# Editing a nanobody against an LtfC/p132/Gp6 beta-sandwich protein

A tryptophan is the lone aromatic residue in a site rich in glycine and threonine on the target, an LtfC/p132/Gp6 beta-sandwich domain-containing protein from Comamonadaceae. All structures and outcomes described here are computed, not measured.

Target sequence: MLTPAKRNLIIYKGAKFDPGWTWKAGGVPVDLTGATARMQVRAEVDSPDVLLELTTENGGIVLGGATGTVDFWVGATETTGITWEGGVWALEIQYSADPDDVDRLMEGGISVSAEVPR

Starting nanobody: QVQLVETGGGLVQPGGSLRLSCTASGYTERFPVENWVRQAPGKGLEWLSGINTRSGKAYYVDSVKGRFTISRDNAKNTLYLQMNSLQPDDTAVYFCARGINASDPGGFAYWGQGTQVTVSS

This is the structural model for those sequences.
Amino acid sequence: MLTPAKRNLIIYKGAKFDPGWTWKAGGVPVDLTGATARMQVRAEVDSPDVLLELTTENGGIVLGGATGTVDFWVGATETTGITWEGGVWALEIQYSADPDDVDRLMEGGISVSAEVPR
Amino acid sequence: QVQLVETGGGLVQPGGSLRLSCTASGYTERFPVENWVRQAPGKGLEWLSGINTRSGKAYYVDSVKGRFTISRDNAKNTLYLQMNSLQPDDTAVYFCARGINASDPGGFAYWGQGTQVTVSS
Repeated sequence: MLTPAKRNLIIYKGAKFDPGWTWKAGGVPVDLTGATARMQVRAEVDSPDVLLELTTENGGIVLGGATGTVDFWVGATETTGITWEGGVWALEIQYSADPDDVDRLMEGGISVSAEVPR
Repeated sequence: QVQLVETGGGLVQPGGSLRLSCTASGYTERFPVENWVRQAPGKGLEWLSGINTRSGKAYYVDSVKGRFTISRDNAKNTLYLQMNSLQPDDTAVYFCARGINASDPGGFAYWGQGTQVTVSS
């Protein structure tokens, strides 16, 4: 079982949000070919309300397949409209069509910073 | 609905360079990653590179890093692959393709018809 990497994130309203990471095992990029991903933000771990959802299916996450990369994307128009101030987030990767073939790769806190003048 | 057309293939000597182009018509938000894939004679498909059309982030298979550069011109809706230091084993049909991720040819939704690159010693 993998232990999720801990990372705190900041969204700057009015700017794009596009952090990315390379997932490696033993120094070698993990092959994410065929995988899907989901990242959710919630106010607290057990909150029923999802404040933000990024997926491979909605275009919020792009996986690099054999390169092992995981890249988030929220455009500036979307970040401008954010109404919440912070929460917790987790990233899950589903490696295959089997819904049990899932790892939590990363998690942490997330905050939304006041907008950059436009 | 997206249509993809590759150009720029041809015959080149070893050590030479080519720039491939892929012009897209139509638009879809569902498939943000543009990819280059090649198929050498008698071989399967080999993914080479991809670019996220939203972020501009590029992805490469290790074997072409440093020799191949992916880019795009957003105004022309055109994807490029600059190929340097070409060798005979780069001979293949080169395709552009579009999908939700890089490096997953089985999941690509739109494909061009391909352009032949021949590196002859």

Numbering is sequential along each chain and follows no antibody scheme. Each mutant is made from the template, the best nanobody so far.

## 1. p.Arg54Lys/p.Tyr59Arg

In CDR2, Arg54 hydrogen-bonds to the backbone of target Gly59 and rests against Trp73, while Tyr59 lies on target Gly64, Thr67 and Thr69 and hydrogen-bonds to Asp71. The pair of edits is predicted to impair binding. No reliable pose emerges, perhaps because lysine lacks arginine's flat guanidinium group or because position 59 needs a ring.

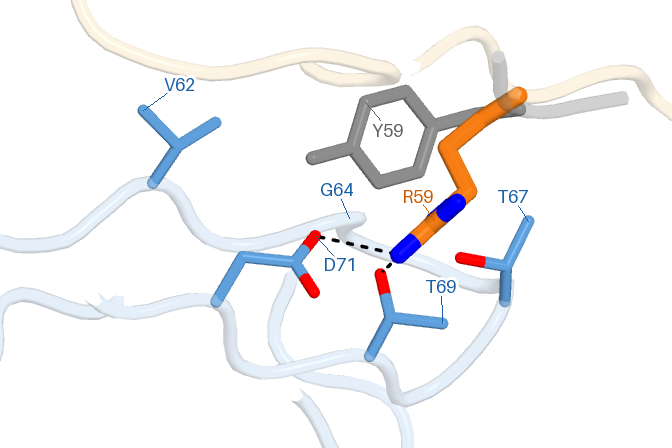
The p.Tyr59Arg edit, old side chain gray and new orange, with target Gly64, Thr67, Thr69 and Asp71 in blue. Throughout, dashed lines are the polar contacts of just the one model drawn; only those that persist from model to model count as bonds in the text.

## 2. p.Asn52Asp/p.Lys57Arg

Binder Asn52 grazes target Val62, and binder Lys57 forms a salt bridge with target Asp71. Predicted binding is reduced, and the nanobody's placement is uncertain. A new carboxylate may be unwelcome beside valine, or arginine may fit the salt bridge poorly despite keeping its charge.

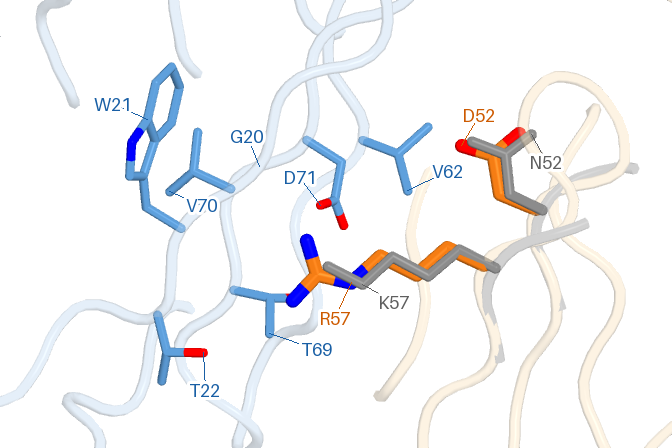
The p.Asn52Asp/p.Lys57Arg edits laid onto the template's pose, near target Val62, Thr69 and Asp71.

## 3. p.Arg54Leu/p.Asp104Tyr

Arg54 meets target Gly59 and Trp73, while Asp104 in CDR3 leans on target Thr33. This mutant is predicted to bind more weakly and has no dependable pose. Leucine cannot supply arginine's hydrogen bond, although the bulky tyrosine could equally be responsible.

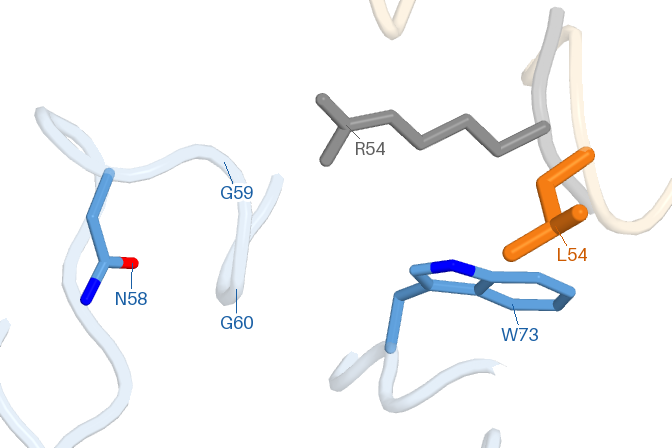
The p.Arg54Leu edit laid onto the template's pose, beside target Gly59 and Trp73.

## 4. p.Arg54Gln/p.Lys57Ser

Neutral polar residues replace the arginine against target Trp73 and the lysine paired with target Asp71. By the model, the mutant is less likely to bind. Its contacts cannot be assigned, but removing positive charge near an acidic residue is a plausible cost.

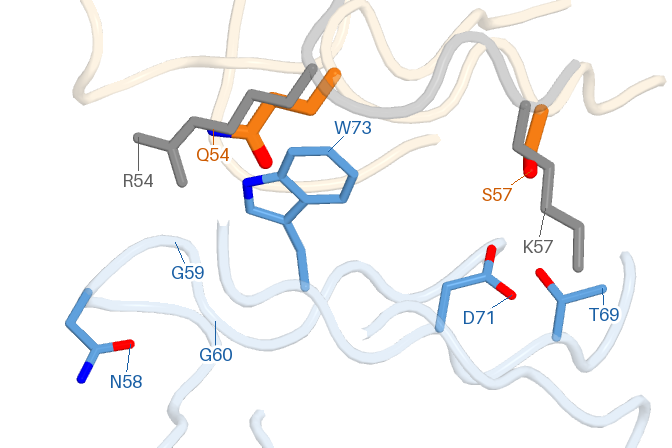
The p.Arg54Gln/p.Lys57Ser edits with target Gly59, Asp71 and Trp73.

## 5. p.Ser55Asn/p.Ile100Phe

Binder Ser55 has no steady partner, and Ile100 only brushes target Thr56 and Val62. Predicted binding is essentially unchanged, so the starting nanobody remains the template. Phe100 settles against target Thr56 and Glu57, Asn55 just reaches target Asp71, and Asn52 now rests on target Val62. These added contacts apparently bring no net benefit.

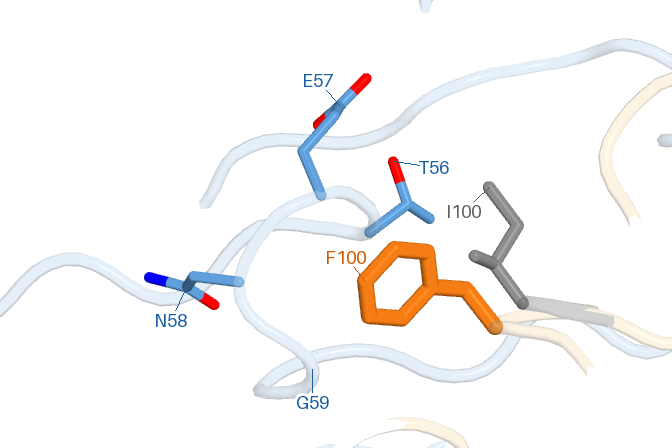
The p.Ile100Phe edit beside target Thr56 and Glu57.

## 6. p.Lys57His/p.Asn101Leu

Lys57 pairs with target Asp71, and Asn101 in CDR3 lies against target Leu63 and hydrogen-bonds to its backbone. The edits are predicted to impair binding, and the complex is poorly defined. Either loss could matter, since histidine is mostly uncharged and leucine's side chain cannot hydrogen-bond.

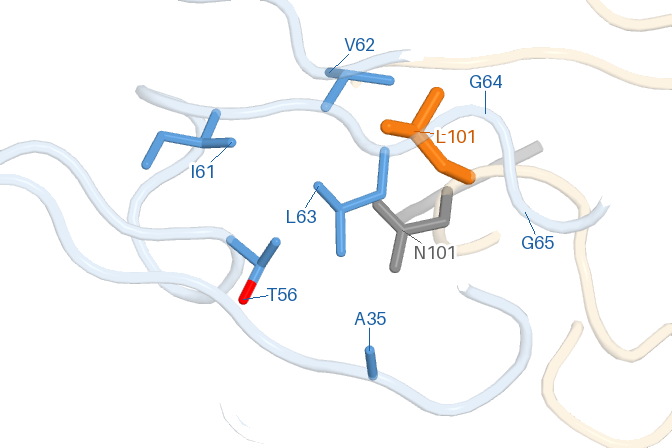
The p.Asn101Leu edit laid onto the template's pose, near target Val62 and Leu63.

## 7. p.Tyr59Trp

Binder Tyr59 covers target Gly64, Thr67 and Thr69 and hydrogen-bonds to Asp71. With tryptophan there, the nanobody is predicted to bind more tightly and becomes the template. Trp59 spans target Val62, Gly64 and Thr67 and hydrogen-bonds to Thr69 instead. The larger ring probably suits the flat surface left by glycine while reaching the hydrophobic valine.

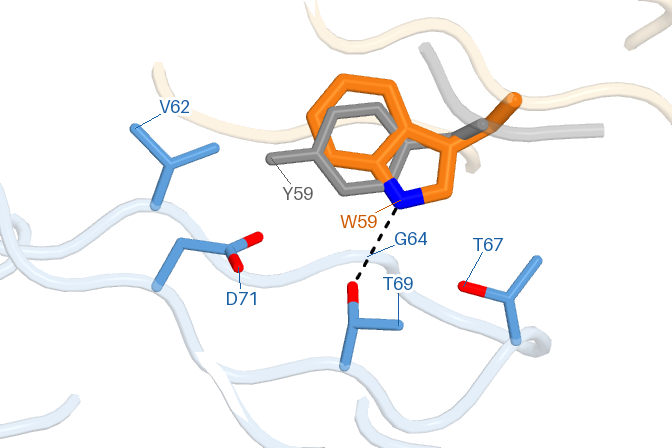
The p.Tyr59Trp edit with target Val62, Gly64, Thr67, Thr69 and Asp71.

## 8. p.Ser55Phe/p.Ser103Gln

In this template, Ser55 touches target Trp73, and Ser103 sits against target Gly65 while its backbone hydrogen-bonds to target Thr33. Predicted binding is sharply reduced, with no trustworthy pose. Both edits enlarge a small residue, so crowding at either position is a likely cause.

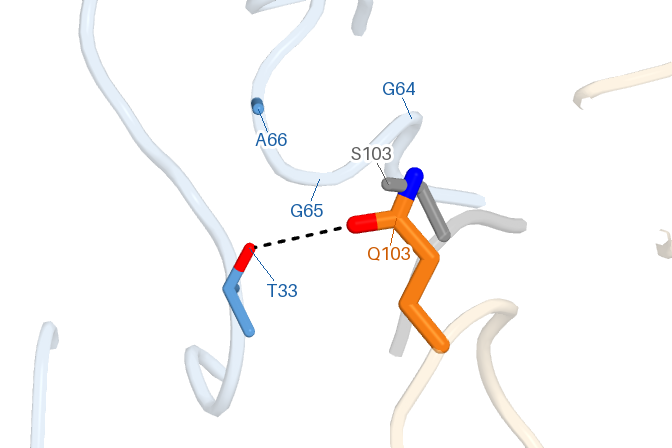
The p.Ser103Gln edit near target Thr33, Gly65 and Ala66.

## 9. p.Glu34Met/p.Ser55Asn

Glu34 in CDR1 makes no lasting target contact, whereas Ser55 adjoins target Trp73. The model finds this mutant far less likely to bind and cannot place it reliably. Asn55 is tolerated in mutant 5, which casts suspicion on Met34, though the template and accompanying edit differ.

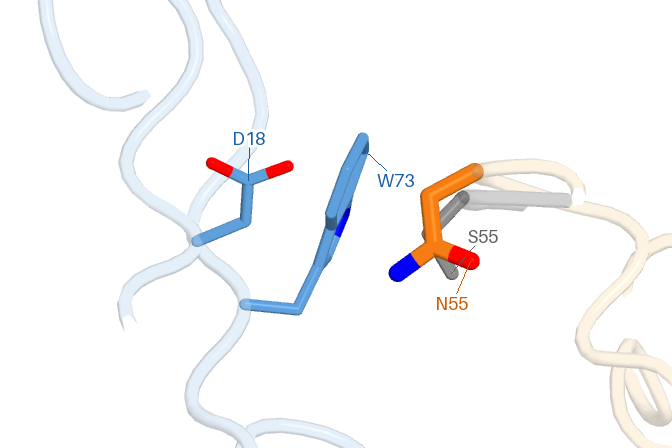
The p.Ser55Asn edit laid onto the template's pose, with target Asp18 and Trp73.

## 10. p.Pro32Met/p.Ile100Arg

Binder Pro32 skims target Val62, and Ile100 now rests on target Thr56. Predicted binding is improved, and both edits are carried forward. Met32 has no steady contact and Arg100 only brushes target Thr56, Glu57 and Val62, so the contacts do not explain the gain. Attraction between Arg100 and the target glutamate is one possibility.

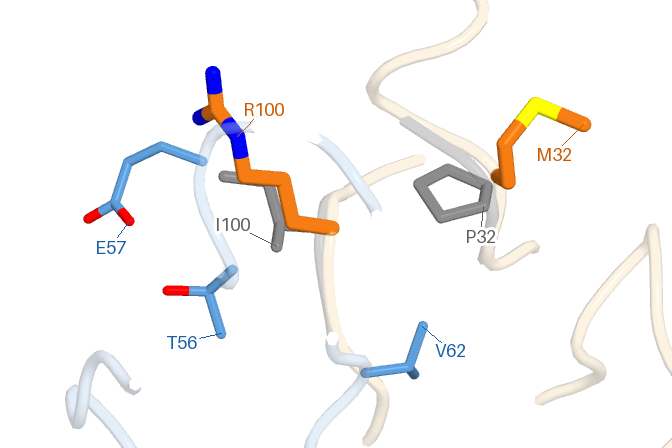
The p.Pro32Met/p.Ile100Arg edits with target Thr56, Glu57 and Val62.

## 11. p.Arg54Ser/p.Trp59Arg

Arg54 lies against target Trp73, while Trp59 covers target Val62, Gly64 and Thr67 and hydrogen-bonds to Thr69. The mutant is predicted to bind much more weakly, and its pose is unresolved. As in mutant 1, these positions change together, so lost packing at either or both may be the cause.

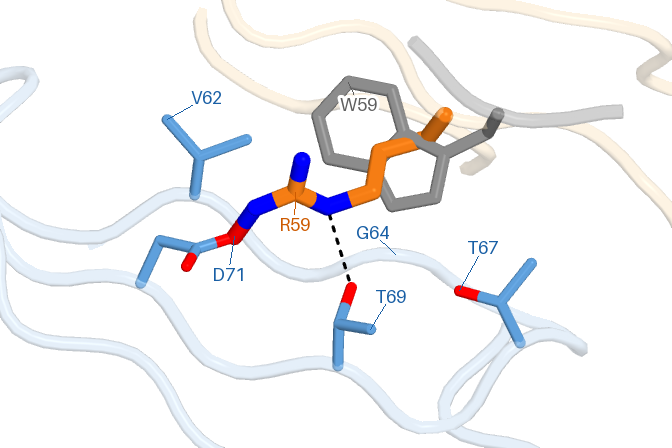
The p.Trp59Arg edit over target Val62, Gly64, Thr67 and Thr69.

## 12. p.Arg30Leu/p.Ala102Arg

Binder Arg30 touches target Asn58 and hydrogen-bonds to its backbone. Ala102 shares a backbone-to-backbone hydrogen bond with target Leu63 and sits on Gly64. The edits are predicted to impair binding severely, leaving no credible pose. Leucine gives up a polar contact, and arginine at 102 may force the paired backbones apart.

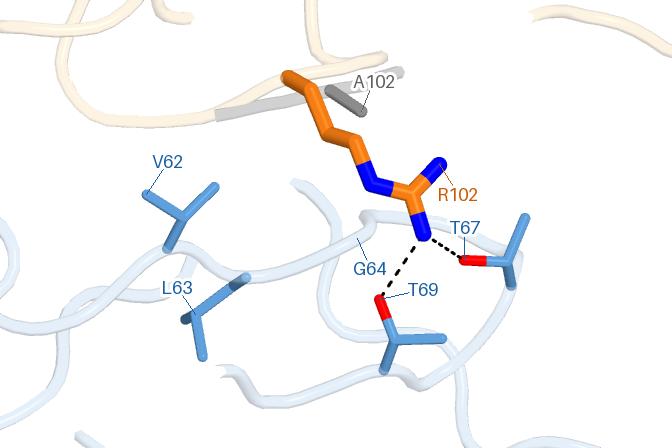
The p.Ala102Arg edit near target Val62, Leu63 and Gly64.

## 13. p.Glu34Asp/p.Ser103Gly

Binder Glu34 still lacks a steady target contact, while Ser103 meets target Gly65 and hydrogen-bonds to Thr33 and the Ala66 backbone. By the model, this mutant is more likely to bind, and it becomes the template. Asp34 has no target partner either, and Gly103 only grazes target Thr33 and Gly65. Ala102, however, trades its packing on target Gly64 for a backbone hydrogen bond with Gly65. Glycine may let the two backbones align better, although Asp34 could contribute indirectly.

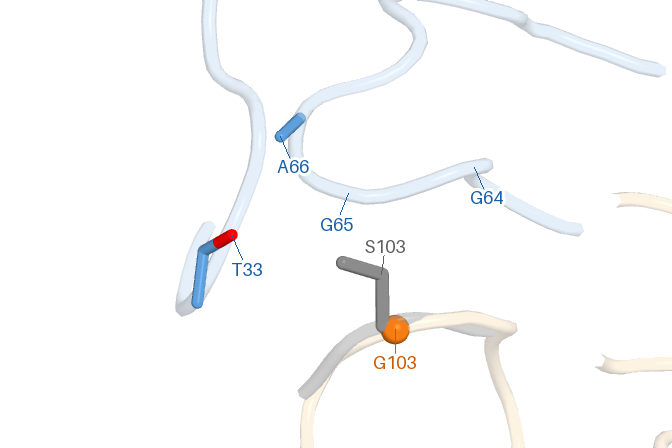
The p.Ser103Gly edit with target Thr33, Gly64, Gly65 and Ala66.

## 14. p.Arg30Asn/p.Pro105Ile

Binder Arg30 now makes only glancing contact with target Glu57 and Gly59, and Pro105 has no steady partner. The edits are predicted to improve binding, and both join the template. Asn30 hydrogen-bonds to the backbone of target Glu57 and lies against Asn58, while Met32 settles onto target Gly59 and Val62. Hydrogen bonds from Arg54 to target Gly59 and from Asp104 to target Gly34 are lost. The shorter asparagine may let CDR1 sit closer, though Ile105, without a steady contact itself, could reshape CDR3.

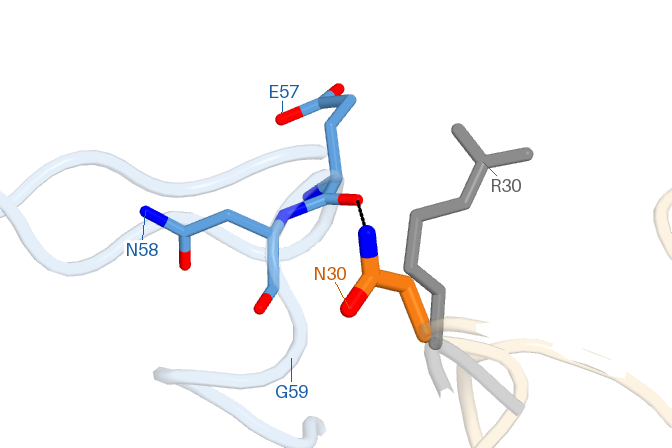
The p.Arg30Asn edit beside target Glu57, Asn58 and Gly59.

## 15. p.Asn101Gly

Binder Asn101 still rests on target Leu63 and hydrogen-bonds to its backbone. Without this side chain, predicted binding is reduced. Gly101 merely skims target Val62 and Leu63, although Asp104 regains its bond to target Gly34. This single edit suggests that asparagine's hold on the target strand matters in itself.

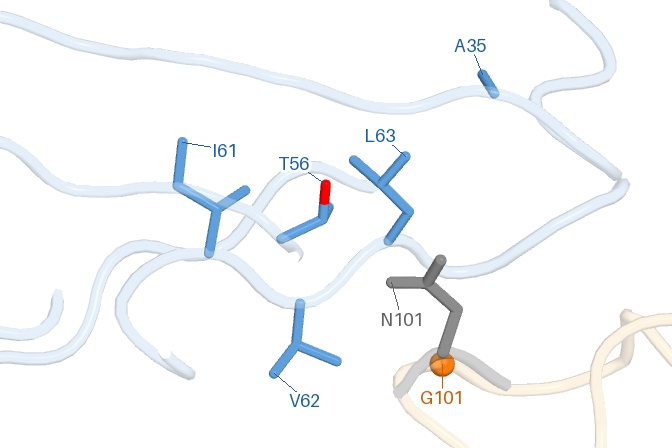
The p.Asn101Gly edit near target Ile61, Val62 and Leu63.

## 16. p.Asn101Tyr/p.Gly103Leu

Asn101 engages target Leu63, and Gly103 lightly touches target Thr33. The mutant is predicted to bind far more weakly, and neither edit is kept. No clear pose is found, plausibly because the larger side chains crowd a closely fitted loop and asparagine's hydrogen bond is lost.

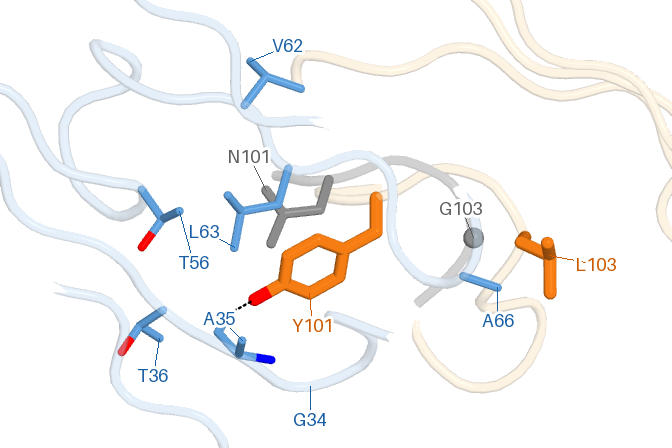
The p.Asn101Tyr/p.Gly103Leu edits with target Gly34, Val62, Leu63 and Ala66.

## The final design and what the target favors

The best design is mutant 14, which carries p.Arg30Asn/p.Pro32Met/p.Glu34Asp/p.Tyr59Trp/p.Ile100Arg/p.Ser103Gly/p.Pro105Ile. It is predicted to bind much more tightly than the starting nanobody, with a confidently modelled interface.

Final sequence: QVQLVETGGGLVQPGGSLRLSCTASGYTENFMVDNWVRQAPGKGLEWLSGINTRSGKAWYVDSVKGRFTISRDNAKNTLYLQMNSLQPDDTAVYFCARGRNAGDIGGFAYWGQGTQVTVSS

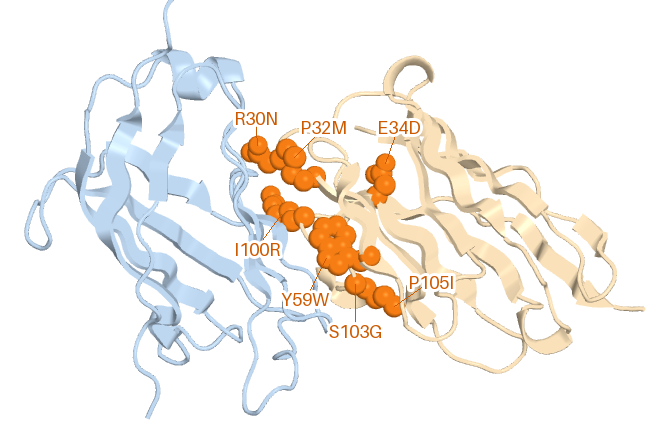
The whole final complex, with the target pale blue, the binder pale orange and the side chains that differ from the start as orange spheres.

The predictions favor a binder that grips the target's backbone from Leu63 to Gly65. In CDR3, this means a hydrogen-bonding asparagine at 101 followed by small residues, alanine at 102 and glycine at 103. On either side, Arg100 meets target Glu57 and Asp104 meets target Thr33.

In CDR2, they favor tryptophan at 59 over target Val62 and Gly64, lysine at 57 opposite target Asp71, and Arg54 with a small Ser55 against target Trp73. In CDR1, they favor a polar Asn30 at the backbone of target Glu57, hydrophobic Met32 and Val33 on target Val62, and possibly an acidic residue at 34.

Only positions 59 and 101 are tested by single edits, so the other preferences are less certain. The predictions argue against bulk at 55, 102 or 103, arginine at 59, and replacing Arg54, Lys57 or Asn101.